Q: Which surface does this 75-residue minibinder cover on its target, a bacterial HEAT repeat domain-containing protein?

Target: MNIMTQDIYNSIREILLCDEDIDFCCKLLLKITFNCDDWKWIQNVCIDIINSNREKNICGLAVTCIGHLARIHGKIEKERIFEVFNQQKDNPFINDRIGDAIDDIDMFVHE

Starting binder: NPMLSLEIVLLVLIKVAQRVNASPETVKTIDEGKKSKEGIQKNIDIAKEKVEKNPEKKSEFGELIRQLKRNKKLV

The predicted pose of the binder on its target:
Amino acid sequence: MNIMTQDIYNSIREILLCDEDIDFCCKLLLKITFNCDDWKWIQNVCIDIINSNREKNICGLAVTCIGHLARIHGKIEKERIFEVFNQQKDNPFINDRIGDAIDDIDMFVHE
Amino acid sequence: NPMLSLEIVLLVLIKVAQRVNASPETVKTIDEGKKSKEGIQKNIDIAKEKVEKNPEKKSEFGELIRQLKRNKKLV
């Protein structure tokens, strides 16, 4: 891995965490989730979005995209994801999406 | 790391170009970029022009140019 490849991934992460155009950010997050093979990197970006307490729609989408990773790759870091979801248990804007993502994880991720 | 898909690369190029005040016409050109050698080359040329005018963004545009060139080889 060279520094220049890392720069584009860092640029995508910075956009998803900081850019004020939430609709653009959601479009980008969906594109990387369905078109990038590096599930662990996508998972880590989703975790960072959720933990930053960004705007509700991109946070909700990040939760949903973790469920998509489970469906697409059959892999996520379960213990880490469940801790992140538990820290968000009192967030009424994403609770239903957490439930859906847990269902995906339970169905498609078998350790 | 593997090559990013053209769709992802063009979205990132749009955002980085907007941050250096690219015109709405330039953004539209990037957004409408065709998946062909000619269409990808047009976006390479746009990114090279932005590097020249915005040397502080050389790293970001340089990586985008590299990704575009890799995609151009596949069409």

A: It covers the target's N-terminal helices, where I8, I12, F24, L28 and I32 form a hydrophobic patch, with acidic E14 and D19 at one edge. Binder helices 1 and 4 supply most contacts. Every structure and outcome here is computed, not measured. Each candidate is compared with the parent sequence, the best design so far.

Q: Binder N21, in a loop, has no steady contact, and R66 in helix 4 rests against target M4. Does N21G+R66E lose affinity?

A: No, it gains predicted affinity and becomes the parent sequence. Neither new residue holds a contact, though binder E63 now meets target D7 despite their like charges. The contacts do not explain the gain.

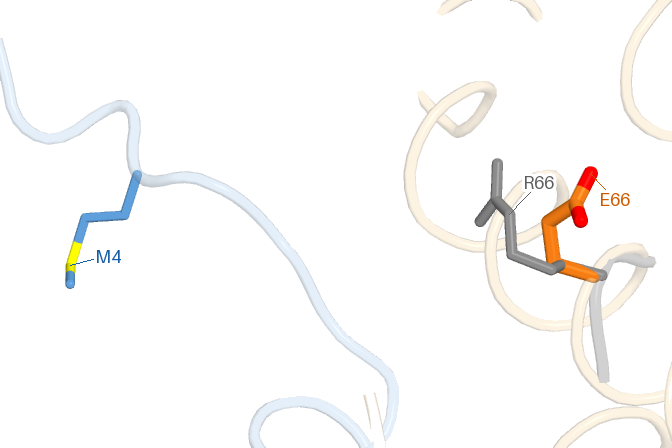
R66E beside target M4, with the old side chain gray, the new one orange and target residues blue. Each close-up shows one of several predicted models, with close polar atoms joined by dashes; only those that persist from model to model count as bonds in the text.

Q: In binder helix 1, K15 touches target I15 and F24 and pairs with D19, while R19 forms salt bridges with target E14 and D19. Binder S59 currently has no partner. Is K15N+R19H+S59N favourable or unfavourable?

A: Strongly unfavourable, as modelled. Binder N15 hydrogen-bonds to target D19, H19 only grazes it, and N59 reaches target M4. Losing the salt bridges probably matters most.

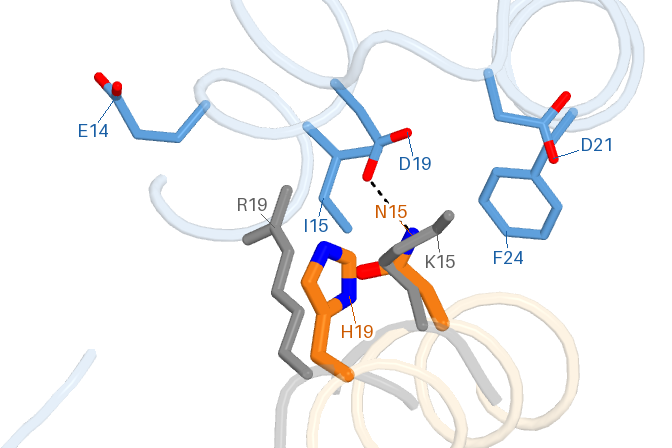
K15N+R19H with target E14, I15, D19, D21 and F24.

Q: Binder L4, in the opening loop, lies against target I8 and Y9, and K15 pairs with target D19. Could L4K+K15M cost some grip?

A: Yes, the predicted grip loosens greatly. The binder shifts, with K4 pairing with target D37 and M15 lying against target F24, K27, L28 and K31. Adding charge at a hydrophobic site while removing it near an acid may favour this displacement.

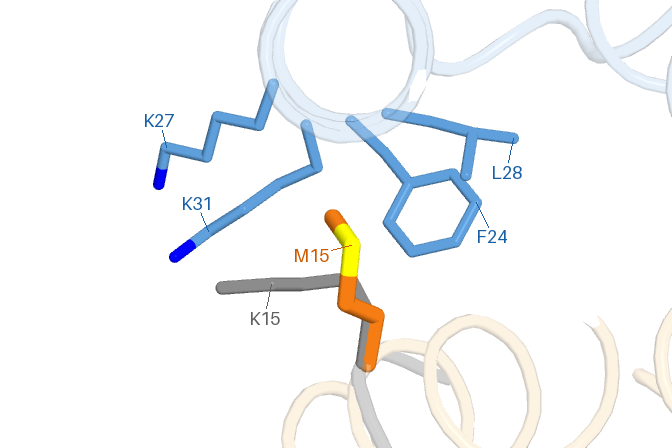
K15M with target F24, K27, L28 and K31, the old binder laid onto the new pose.

Q: Binder V51 in helix 3 and R70 in helix 4 lack steady contacts. Is V51K+R70E tolerated without loss of affinity?

A: Yes, and computed affinity even improves, so both replacements join the parent sequence. Neither new side chain steadily touches the target, leaving the gain unexplained.

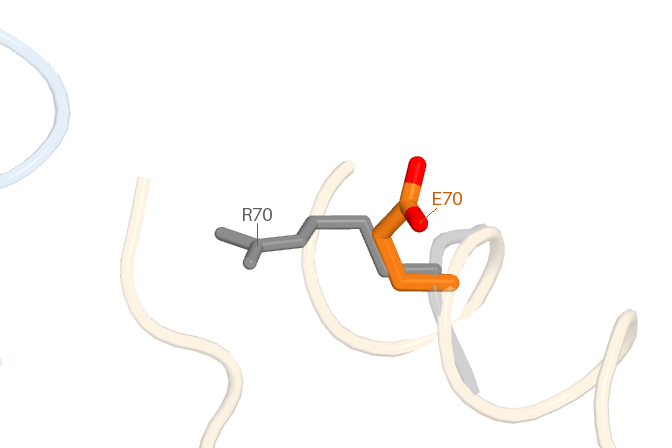
R70E, with no target residue close enough to draw.

Q: Binder R19 bridges target E14 and D19, while binder K35 and K42 have no partners. Does R19Y+K35P+K42I lose affinity?

A: Yes, the predicted loss is large, and no reliable pose emerges. Tyrosine cannot supply arginine's charge, though the other replacements might also disturb the fold.

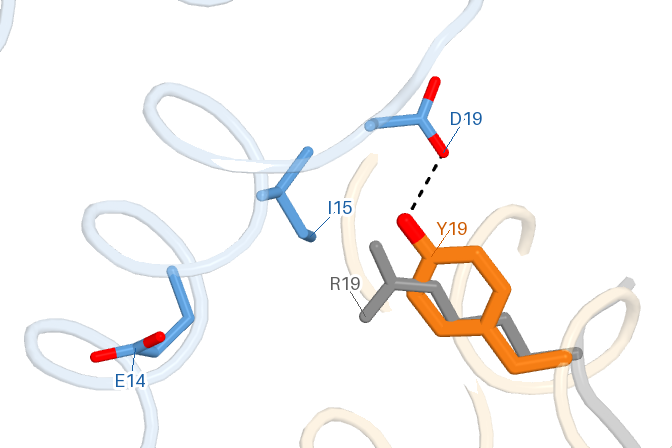
R19Y with target E14, I15 and D19.

Q: Binder N1 now has no steady contact, and R19 holds those same target acids. Is N1Q+R19H favourable or unfavourable?

A: Unfavourable in the prediction. Binder Q1 stays free, and H19 offers just a hydrogen bond to target D19. Shorter and mostly neutral, histidine probably cannot hold both acids.

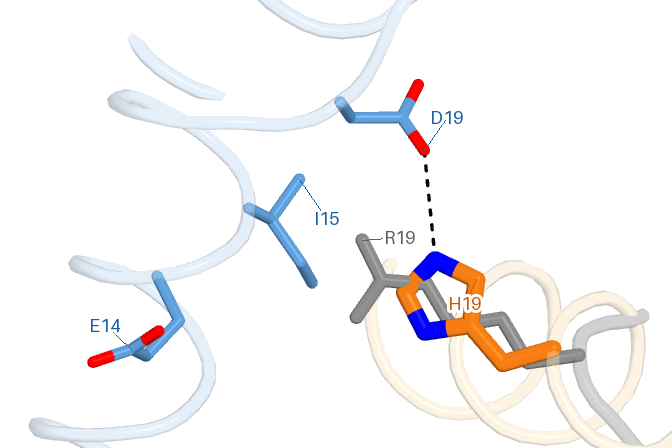
R19H with target E14, I15 and D19.

Q: Binder E60 in helix 4 hydrogen-bonds to target S11, and R19 meets the acidic edge. Could R19L+E60P cost some grip?

A: Yes, the modelled grip loosens sharply, with no dependable pose. Leucine cannot form salt bridges and proline may distort the helix, so either could be responsible.

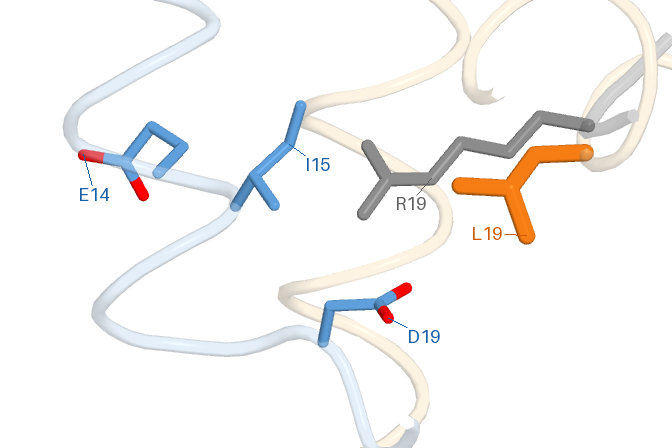
R19L with target E14, I15 and D19.

Q: Binder P2 grazes target Y9, E60 bonds to target S11, and E63 lies along target M4, T5, D7 and I8, bonding to T5's backbone. Is P2V+E60N+E63M tolerated?

A: No, predicted affinity falls steeply and the pose is uncertain. Methionine's side chain cannot replace that hydrogen bond to the backbone, which may contribute.

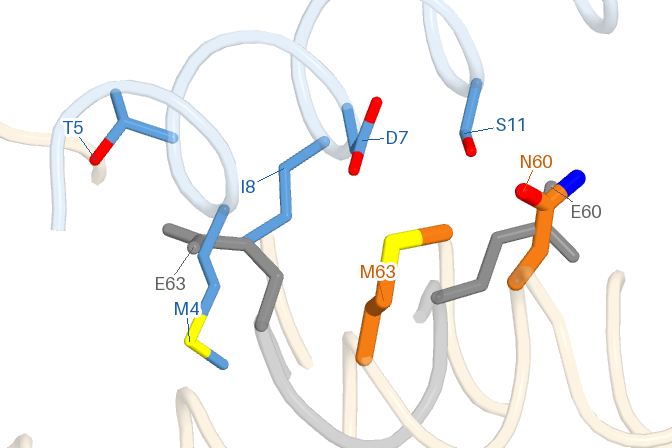
E60N+E63M with target M4, T5, D7, I8 and S11.

Q: Binder E7 in helix 1 touches target K31, and K15 pairs with target D19. Does E7R+K15E lose affinity?

A: Yes, a large loss is predicted, without a trustworthy pose. Both reversals would put like charges together, so repulsion is a plausible cause.

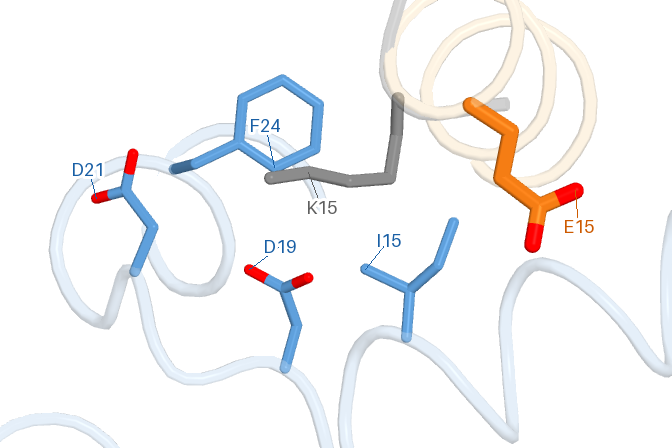
K15E laid onto the earlier pose, with target I15, D19, D21 and F24.

Q: With binder E7 against target K31 and R19 bridging target E14 and D19, is E7F+R19K favourable or unfavourable?

A: Strongly unfavourable, as computed. Binder F7 still touches target K31, but K19 pairs only with target D19, and binder L64 leaves target I8. Lysine may lack arginine's reach and branched tip, although removing the acid at binder position 7 could also matter.

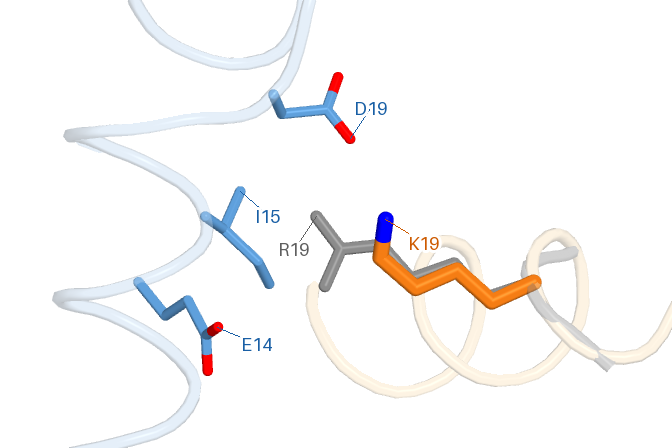
R19K with target E14, I15 and D19.

Q: Could R19I+E60Q, at the binder's links to the target's acidic edge and S11, cost some grip?

A: Yes, the expected grip is far looser, and no clear pose forms. Glutamine can still hydrogen-bond, so suspicion falls more on isoleucine, which cannot pair with acids.

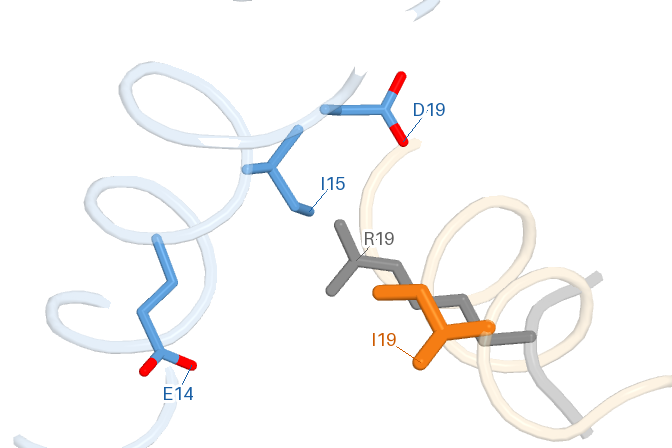
R19I with target E14, I15 and D19.

Q: Binder L4 touches target I8 and Y9, binder I8 sits against target K31, I32 and N35, and E63 lines the target's N-terminal stretch. Is L4K+I8K+E63Q tolerated?

A: No, modelled affinity drops greatly and the placement is unresolved. Burying lysines where hydrophobic side chains sit is probably costly.

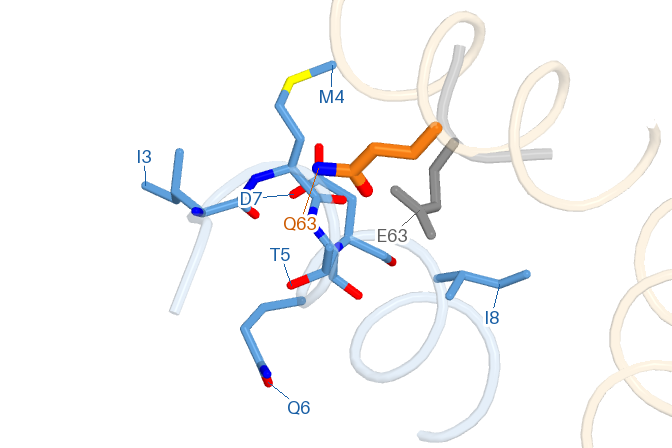
E63Q laid onto the earlier pose, with target I3 through I8.

Q: Binder E7 and I8 both touch target K31, and E63 lies beside target D7. Does E7R+I8Y+E63R lose affinity?

A: Yes, heavily in the prediction, with no reliable pose. Binder R7 might repel target K31, tyrosine might crowd its site, and R63 might lose the bond to the target backbone. These effects cannot be separated.

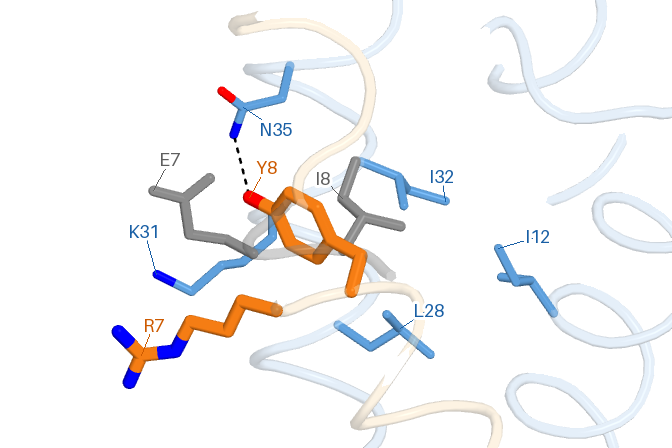
E7R+I8Y with target I12, L28, K31, I32 and N35.

Q: Binder N1 is free, while L4 and I8 cover the target's hydrophobic patch. Is N1L+L4E+I8M favourable or unfavourable?

A: Very unfavourable for predicted binding. Binder L1 stays free, E4 meets target N35 instead of I8 and Y9, and M8 touches target M4, K31 and I32. Like lysine, glutamate at binder position 4 seems poorly suited to that patch.

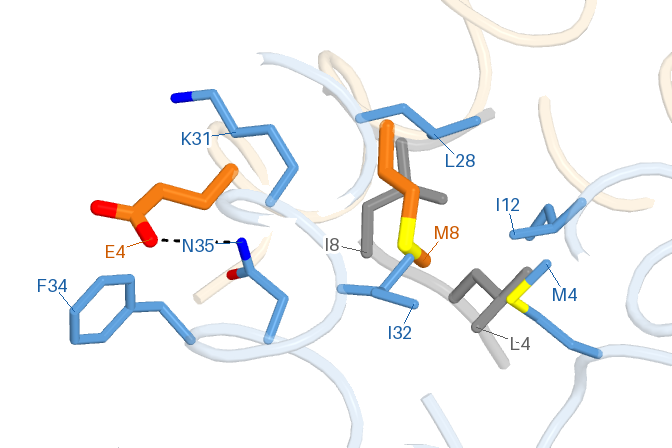
L4E+I8M with target residues including M4, K31, I32 and N35.

Q: Binder S5 brushes target N35, R19 bridges the target acids, and E60 bonds to target S11. Could S5E+R19H+E60R cost some grip?

A: Yes, the computed grip loosens greatly, leaving no credible pose. The loss exceeds that of N1Q+R19H, suggesting that S5E or E60R adds harm.

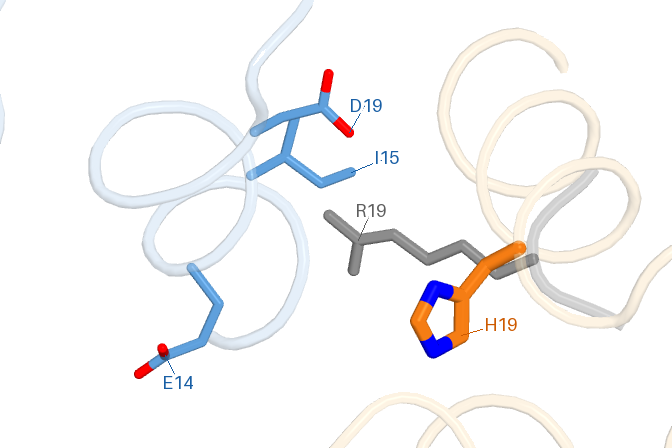
R19H with target E14, I15 and D19.

Q: Binder N1 is free, E7 touches target K31, and I14 grazes target F24. Is N1H+E7D+I14A tolerated?

A: Yes, with predicted affinity about unchanged, so the parent sequence stays. Binder H1 touches target Y9 and W41 and bonds to D38, binder D7 forms a salt bridge with target K31, and A14 loses contact. Gains and losses may cancel.

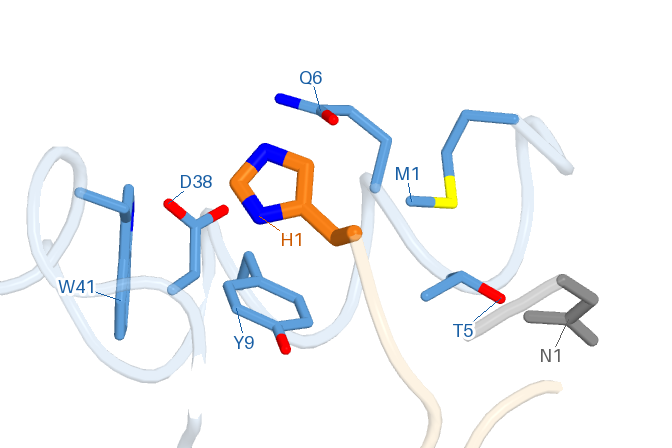
N1H with target residues including Y9, D38 and W41, the old binder laid onto the new pose.

Q: Binder P2 brushes target Y9, E60 bonds to target S11, and N71 is free. Does P2N+E60L+N71S lose affinity?

A: No, it gains predicted affinity and becomes the parent sequence. Binder N2 bonds to the backbone of target I3, which binder E70 now also touches, while S71 stays free. Binder L60 lies against target D7, I8 and S11, plausibly extending the hydrophobic contact and removing an acid near D7, but no replacement earns sole credit.

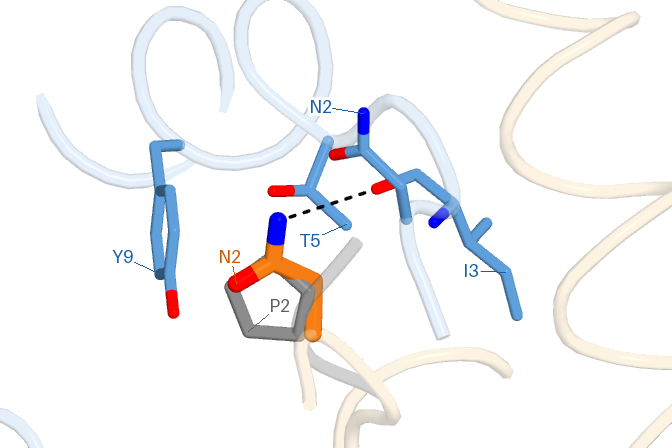
P2N with target N2, I3, T5 and Y9.

Q: Binder N2 bonds to target I3, and E7 now forms a salt bridge with target K31. Is N2Q+E7D favourable or unfavourable?

A: Neither; it looks neutral in the prediction, and the parent sequence stays. Binder Q2 only skims target I3 and T5, while binder D7 keeps the salt bridge. The bond to the target backbone therefore seems dispensable.

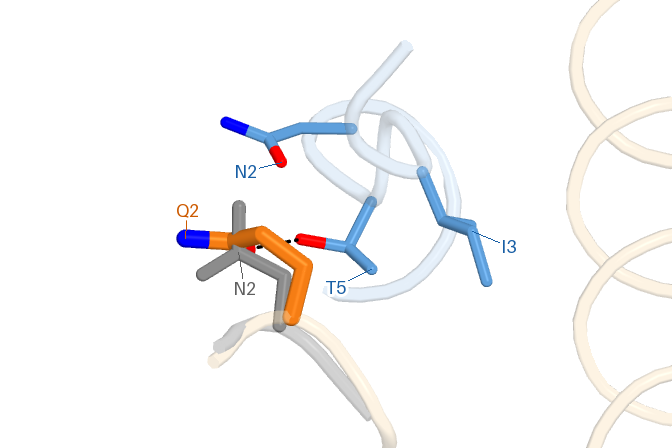
N2Q with target N2, I3 and T5.

Q: Which design comes out best overall?

A: The one carrying P2N+N21G+V51K+E60L+R66E+R70E+N71S, which is predicted to bind far better than the start.

Its sequence: NNMLSLEIVLLVLIKVAQRVGASPETVKTIDEGKKSKEGIQKNIDIAKEKKEKNPEKKSLFGELIEQLKESKKLV

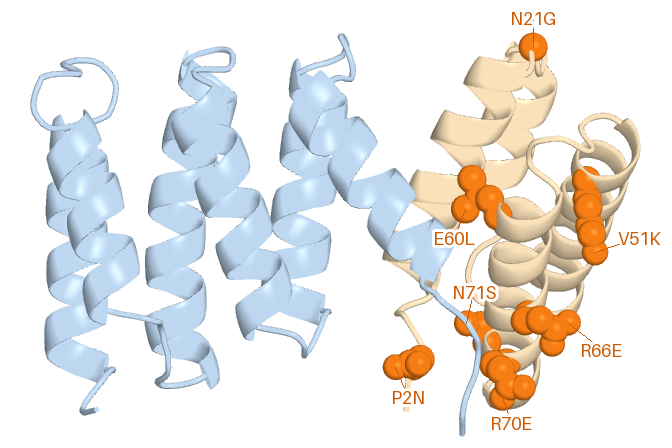
The final complex, target pale blue and binder pale orange, with side chains that differ from the start as orange spheres.

Q: What does this target want from a binder?

A: The predictions favour a hydrophobic centre with complementary charges around it. Binder L4, I8, L11, V12, L60 and L64 cover the target's hydrophobic patch. Binder K15 and R19 meet the acidic edge, with arginine reaching both target E14 and D19. Either glutamate or aspartate at binder position 7 suits target K31, and binder E63 hydrogen-bonds to the backbone at the start of the target's first helix.

The predictions disfavour candidates that put charge at binder positions 4 or 8, remove the acid at 7, or replace K15, R19 or E63. Because every candidate combines replacements, these preferences for individual positions remain inferences.